Side-chain replacements in a nanobody against the Reyvirus head-to-tail stopper

The target was the head-to-tail stopper from Reyvirus, possibly a single domain of it: MADGFAFPYMVQTYSTVLDSWYDGSTWQDIRDASVALRDTARRTAANTEKRIVYRVPGSTEYGRDSRESLHIVWQGKRVPDWLGQSVASN

The starting binder was a nanobody, numbered sequentially along its chain, as was the target: QVQLQESGGGLVQPGGSLRLSCAASGDTSGILFIGWYRQSPGKQRELVATINFQGIIDHVYSVKGRFTISRENAKNAWYLQMNSLKPEDTGVYYCHALARYGGISWGQGTQVTVSS

A model of the two together, with the target as the first chain:
């Protein structure tokens, strides 16, 4: 199952001024997307909604204007420390 | 790697209901979202509904109000309740999961046939 975008994870931020989500950087895995999300959070207002979405080919929708073409991986205002980290204990 | 197993498909009359189940096994602690796709004959797979680990749900327009994605108390099982079924809902339904480090995993699919 190798079908898909090379960089399927995308960071987005919500602009209250334009009432829309802005596309940010794209990434191969959740760890790198989460680092980018935290960097974004440090550069935006504390209450800015932000999210990581996963872009899936084969959907009939692809773009910023439709939520149904993007799969929400995480959304919120405060990025948890554990997001993007995985500790395999066994 | 997450392994997924669907069940609950079948033949049903228009207006009827079915409940599909998706059981996940393997490394399930890293699941970021679970979703259902369907594939009708001669068409590409299409997204039906998703739920992420925060509980955020999305549906495609054609099933909004008729299908409900949900999660059992145990974290390893997800459901698609399908009500008011129509012939255009006929197809093979696939559960899929995005894992933190494993990418997308797919089940084998379960057939849903809506026919009088």
């Amino acid at each position: 199952m190798a079908d898909g975008f090379a960089f399927p994870y995308m960071v987005q931020t919500y602009s209250t001024v334009l009432d829309s989500w802005y596309d940010g950087s794209t990434w191969q895995d959740i760890r790198d997307a989460s680092v980018a999300l935290r960097d974004t959070a440090r550069r935006t207002a504390a209450n800015t909604e932000k999210r990581i979405v996963y872009r899936v080919p084969g959907s009939t929708e692809y773009g910023r204007d439709s939520r149904e073409s993007l799969h929400i991986v995480w959304q919120g205002k405060r990025v948890p420390d554990w997001l993007g980290q995985s500790v395999a204990s066994n | 790697q997450v392994q997924l197993q669907e069940s609950g498909g079948g033949l049903v009359q228009p207006g009827g209901s079915l409940r599909l189940s998706c059981a996940a096994s393997g490394d399930t602690s890293g699941i970021l979202f679970i979703g259902w796709y369907r594939q009708s004959p001669g068409k590409q797979r299409e997204l039906v509904a998703t739920i992420n680990f925060q509980g955020i749900i999305d549906h495609v327009y054609s099933v909004k109000g008729r299908f409900t994605i949900s999660r059992e108390n145990a974290k390893n099982a997800w459901y698609l309740q399908m009500n008011s079924l129509k012939p255009e809902d006929t197809g093979v339904y696939y559960c899929h999961a995005l894992a933190r480090y494993g990418g997308i995993s797919w089940g084998q699919g379960t057939q849903v046939t809506v026919s009088s």

All structures and effects reported here are predictions from a structural model and have not been verified by experiment.

The first trial, I104W in CDR3 of the binder, was expected to reduce affinity. I104 had rested against target Y54, whereas the tryptophan variant could not be placed on the target with confidence. An indole can pack well against tyrosine, but it is much larger than isoleucine and may not have fitted here. The starting design remained the baseline.

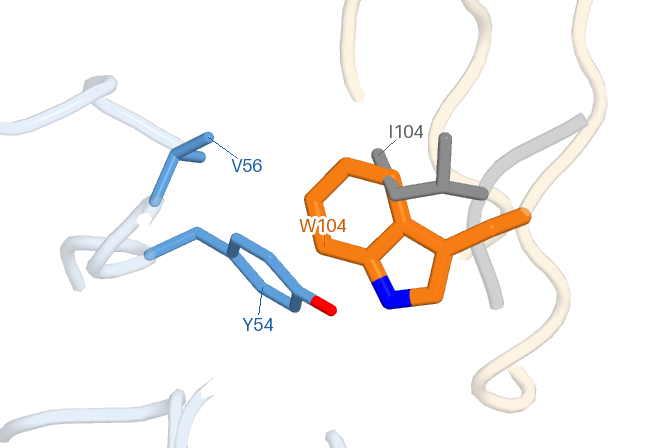
Binder I104W near target Y54 and V56, overlaid on the baseline pose, with the old side chain in gray, the new one in orange and target residues in blue. Each close-up shows one of several predicted models, with close polar atoms joined by dashes; the text counts only contacts that most of the models share.

Together, F53I and Q54E in CDR2 and I104F in CDR3 were expected to reduce affinity sharply. Binder F53 had lain against target W74 and W82, while binder Q54 had contacted W74 and hydrogen-bonded to the backbone of target Q75. No reliable pose emerged. Removing a ring from beside the tryptophans, exchanging an amide for an acid and enlarging position 104 were all possible causes, but they could not be separated.

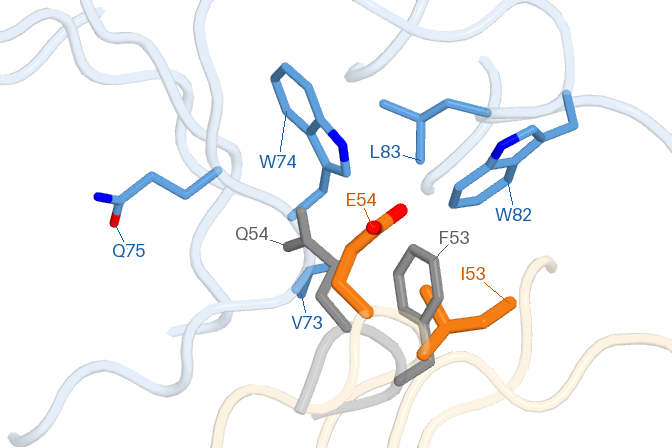
Binder Q54E and F53I with target V73, W74, Q75, W82 and L83.

F53L alone was expected to leave affinity essentially unchanged. The leucine kept the contact with target W82 but not that with W74, and binder R100 gained a contact with target V87. An aromatic ring therefore appeared dispensable at this position when leucine supplied the hydrophobic surface. The baseline kept F53.

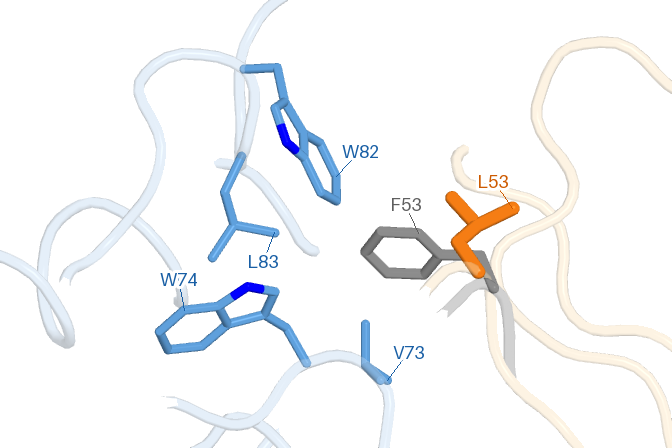
Binder F53L with target V73, W74, W82 and L83.

A large reduction in affinity was expected from F33R in CDR1. The phenylalanine had covered target Y54, H71 and V73, all on strands, and with arginine the binding position became uncertain. This largely nonpolar patch probably offered little to compensate for burying a positive charge.

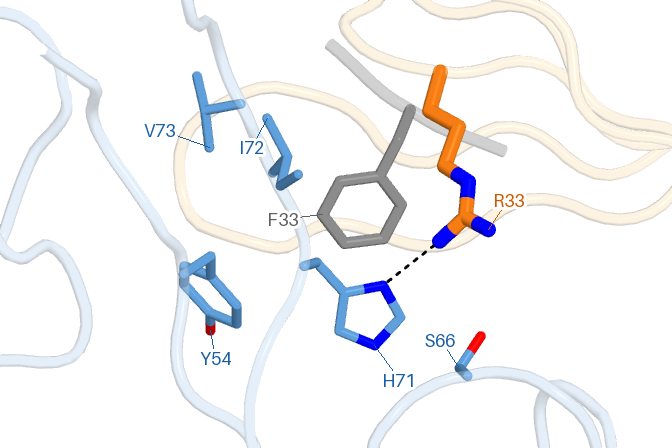
Binder F33R with target Y54, S66, H71, I72 and V73.

The combination of F33Q with the CDR2 replacements N52V and D58I was also expected to reduce affinity greatly. It gave no dependable model of the complex. Glutamine put a polar group where F33 had packed, and valine could not reproduce the side-chain hydrogen bonding of binder N52 to the backbone of target I72 and V73. Binder D58 had only grazed target L70 and I72. The first two replacements were the more obvious suspects, although none was isolated.

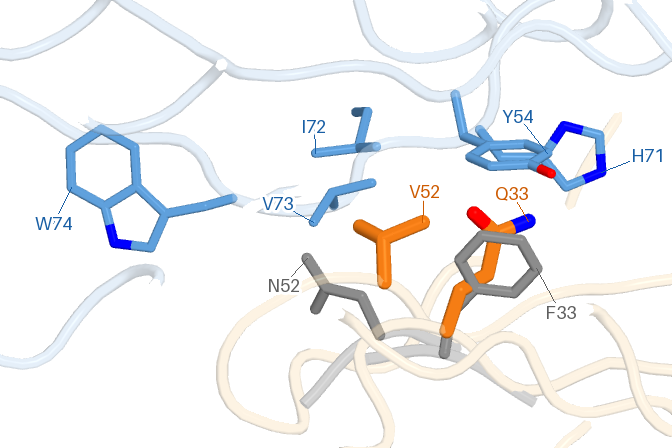
Binder F33Q and N52V, overlaid on the baseline pose, with target Y54, H71, I72, V73 and W74.

A99R in CDR3 was expected to enhance affinity, and this variant became the baseline. Alanine and arginine both made only marginal contact with target Y9, so the contacts did not explain the gain. An effect on loop shape or overall charge was possible.

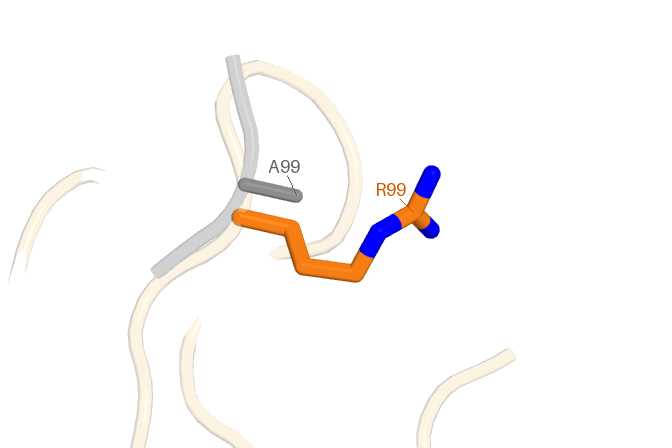
Binder A99R, with no target residue close enough to be drawn.

On the new baseline, N52S was expected to reduce affinity severely. Asparagine had hydrogen-bonded to the backbone of target I72 and V73, and the serine variant had no well-defined pose. Serine is also polar, but it is shorter and lacks the amide that can donate and accept hydrogen bonds through separate atoms. The target strand seemed to require that reach and geometry.

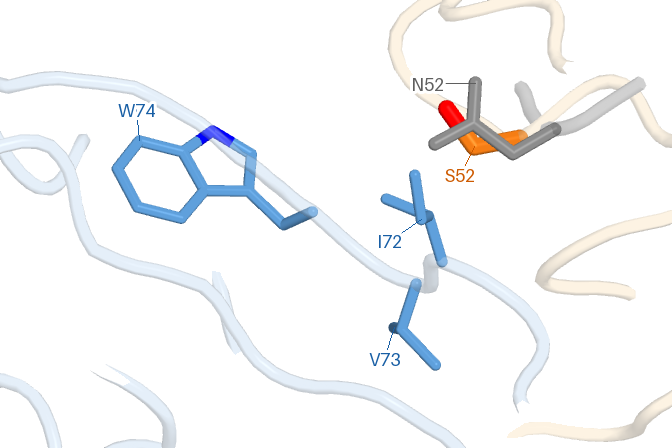
Binder N52S with target I72, V73 and W74.

L32V in CDR1 likewise brought a large expected reduction in affinity. Binder L32 had packed against target V73, and the model could not settle on a placement for the variant. Valine is hydrophobic too, but it is shorter and branches nearer the backbone, so it may have fallen short of the target or disturbed the loop.

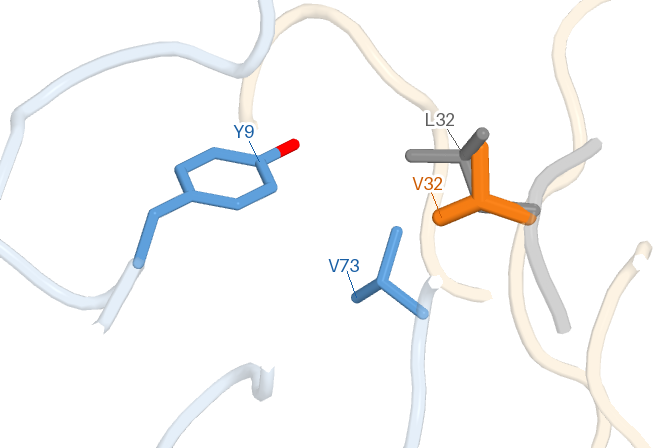
Binder L32V, overlaid on the baseline pose, with target Y9 and V73.

With N52I, affinity was expected to be greatly reduced. The isoleucine side chain could not hydrogen-bond to the backbone of target I72 and V73, and the pose was again unreliable. Taken with the serine result, this suggested that neither a small hydroxyl group nor hydrophobic bulk could stand in for the asparagine amide, even beside nonpolar target side chains.

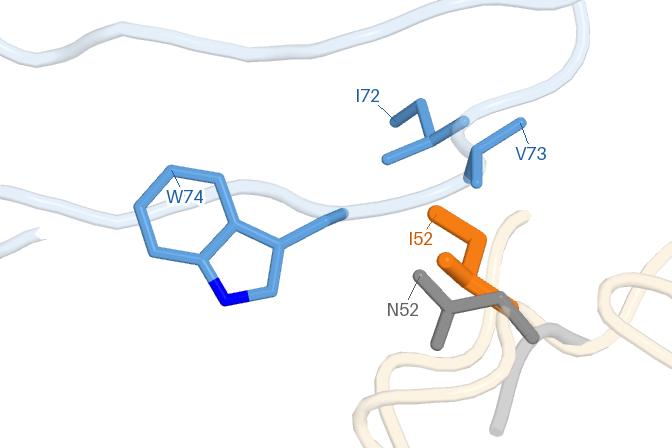
Binder N52I, overlaid on the baseline pose, with target I72, V73 and W74.

I56L in CDR2, combined with R99L and Y101P in CDR3, was expected to reduce affinity substantially. In the baseline, binder I56 lay against target I72, binder R99 just reached target Y9, and binder Y101 rested on target I30 in a helix. The variant could not be positioned with any certainty. Proline removed an aromatic ring and may have bent CDR3, but the trial also discarded the favorable arginine and altered the branching at position 56, so no single replacement could be blamed.

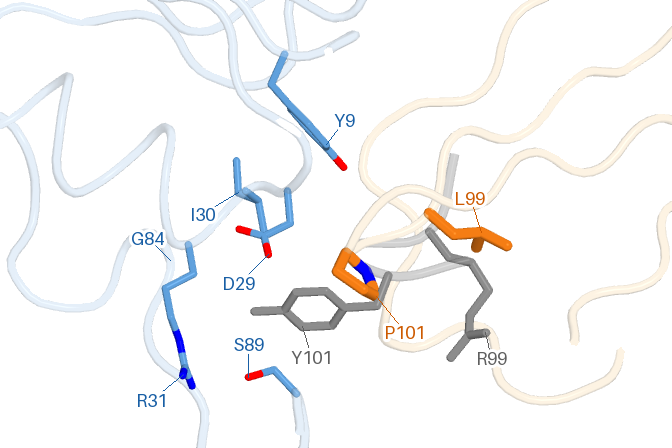
Binder Y101P and R99L, overlaid on the baseline pose, with target Y9, D29, I30, R31, G84 and S89.

An enhancement of affinity was expected from G102S in CDR3, which joined A99R in the baseline. Neither glycine nor serine touched the target consistently, but the neighboring binder Y101 gained a hydrogen bond to the backbone of target Q85. The benefit was probably indirect. Glycine allows unusual backbone freedom, and adding a side chain may have steadied the loop.

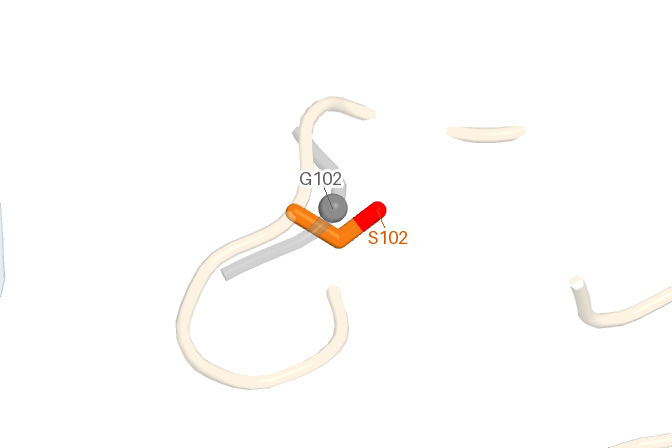
Binder G102S, with no target residue close enough to be drawn.

D58N in CDR2 was expected to have no appreciable effect on affinity and was not adopted. The aspartate had no persistent contact in this baseline, whereas asparagine packed against target L70. Binder L47 also reached L70, binder T50 hydrogen-bonded to its backbone, and binder Y101 met target S86. In exchange, the binder's framework lost the hydrogen bond from Y37 to target S69 and the contact between Q44 and target S59. Gains and losses appeared to cancel.

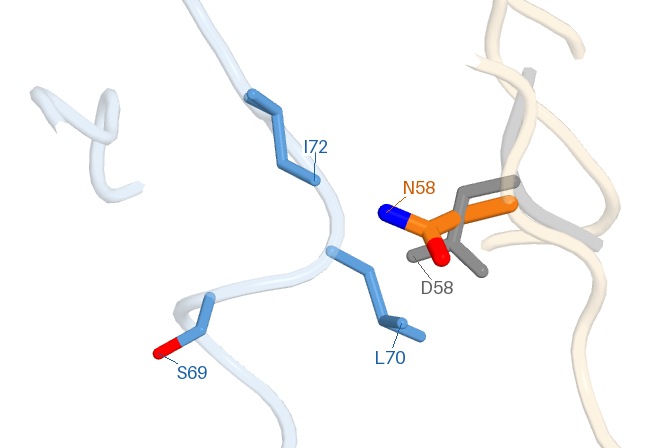
Binder D58N with target S69, L70 and I72.

L98I in CDR3 was expected to reduce affinity by a wide margin. Isoleucine retained the leucine's contacts with target Y9 and Y54 and added target I30, but the nanobody shifted. Binder L32, F33 and L47 picked up target W82, I72 and V56, respectively. Meanwhile, binder F33 left target Y54, and binder Y37 lost its hold on target S69 and H71. Branching nearer the backbone may have forced a poorer overall fit, despite the added contacts.

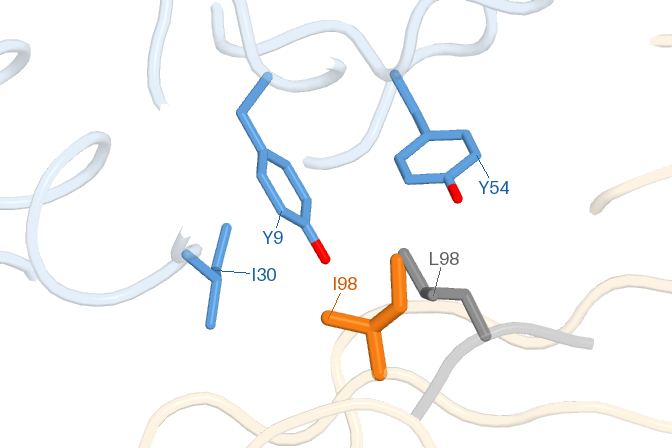
Binder L98I with target Y9, I30 and Y54.

F33L, D58N and I104E together were expected to enhance affinity, and all three were carried into the baseline. The nanobody again shifted. Binder L33 kept target V73 but gave up Y54 and H71, and binder E104 had no lasting contact where isoleucine had met target Y54. Binder N58 now hydrogen-bonded to the backbone of target L70 and I72 and packed against L70 and H71. Elsewhere, binder L47 moved onto target Y54 and V56, and binder L32 reached target W82. Binder Y37 lost its contacts with target S69 and H71, and binder Q44 left target S59.

Because D58N alone had been neutral, the gain apparently required at least one of the other replacements. One interpretation was that withdrawing positions 33 and 104 from target Y54 let the nanobody settle where N58 could pair with the target backbone.

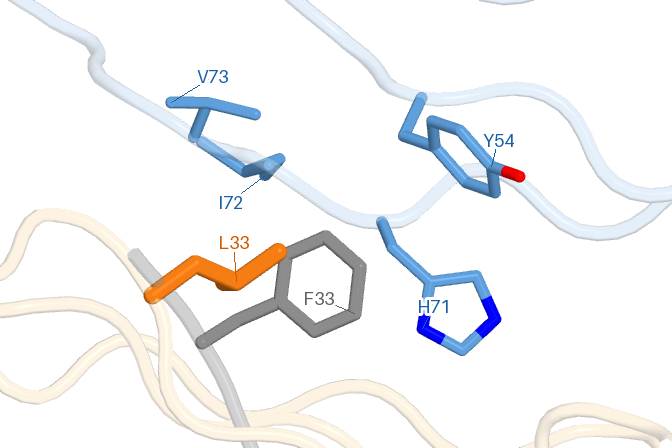
Binder F33L with target Y54, H71, I72 and V73.

For T50Y in CDR2, the expected result was a steep reduction in affinity. Threonine had both packed against and hydrogen-bonded to target H71. Tyrosine kept the packing but bonded to the backbone of target I72 instead, and the pose moved. Binder L33 and Y37 engaged target H71 and binder L98 regained target Y54, but binder L32 lost target W82 and binder L47 lost target Y54 and V56. The large ring probably pushed the nanobody out of the arrangement that the compact threonine allowed.

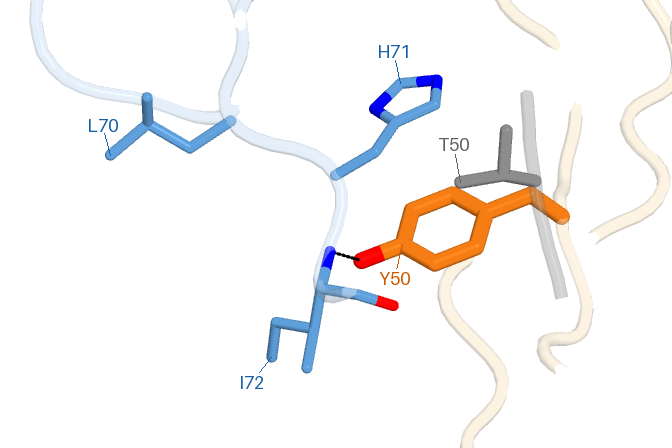
Binder T50Y with target L70, H71 and I72.

S102H in CDR3 left the expected affinity about where it was, and the baseline kept serine. Serine had brushed target R31, histidine made no consistent contact, and binder Y37 gained a contact with target A2. This tolerance agreed with the idea that position 102 influenced the loop more than it gripped the target.

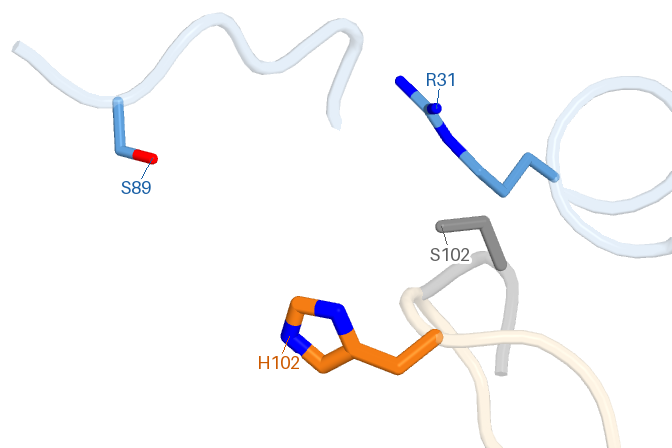
Binder S102H with target R31 and S89.

The best design carried F33L, D58N, A99R, G102S and I104E. It had a confidently modelled interface and was expected to have much higher affinity than the starting nanobody.

Its sequence was: QVQLQESGGGLVQPGGSLRLSCAASGDTSGILLIGWYRQSPGKQRELVATINFQGIINHVYSVKGRFTISRENAKNAWYLQMNSLKPEDTGVYYCHALRRYSGESWGQGTQVTVSS

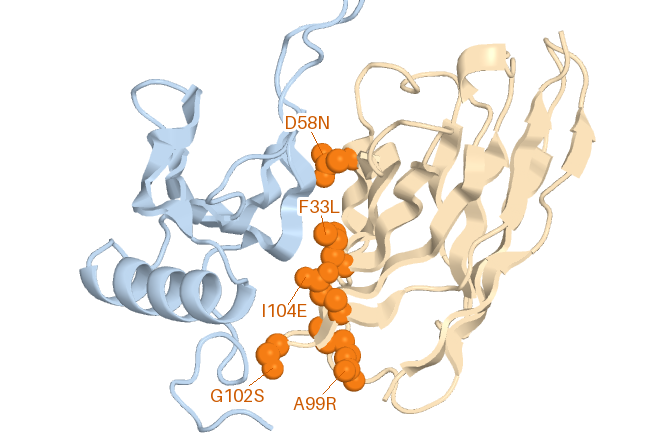
The final complex, with the target in pale blue, the binder in pale orange and side chains that differ from the start as orange spheres.

Overall, the predictions favored a binder that combined hydrogen bonds to the target strand from L70 to Q75 with hydrophobic packing around it. On the binder, the polar contacts came from an asparagine at 52, a compact threonine at 50 facing target H71, a glutamine at 54 and, in the final pose, an asparagine at 58. The packing favored leucine at 32 against target I30, V73, W82 and L83, leucine at 98 against target Y9 and I30, and a nonpolar residue at 33 against target V73. Either phenylalanine or leucine served at binder position 53, beside target W82. Binder I56 and framework residues Q44, L47 and Y61 also made contact, but were never varied alone.

In the binder's CDR3, the predictions favored arginine at 99 and serine or histidine over glycine at 102, although neither position made substantial contact. Glutamate at 104 was supported only together with L33 and N58. They argued against replacing N52, placing arginine at 33, introducing tyrosine at 50 or tryptophan at 104, and exchanging the leucines at 32 and 98 for side chains that branch nearer the backbone.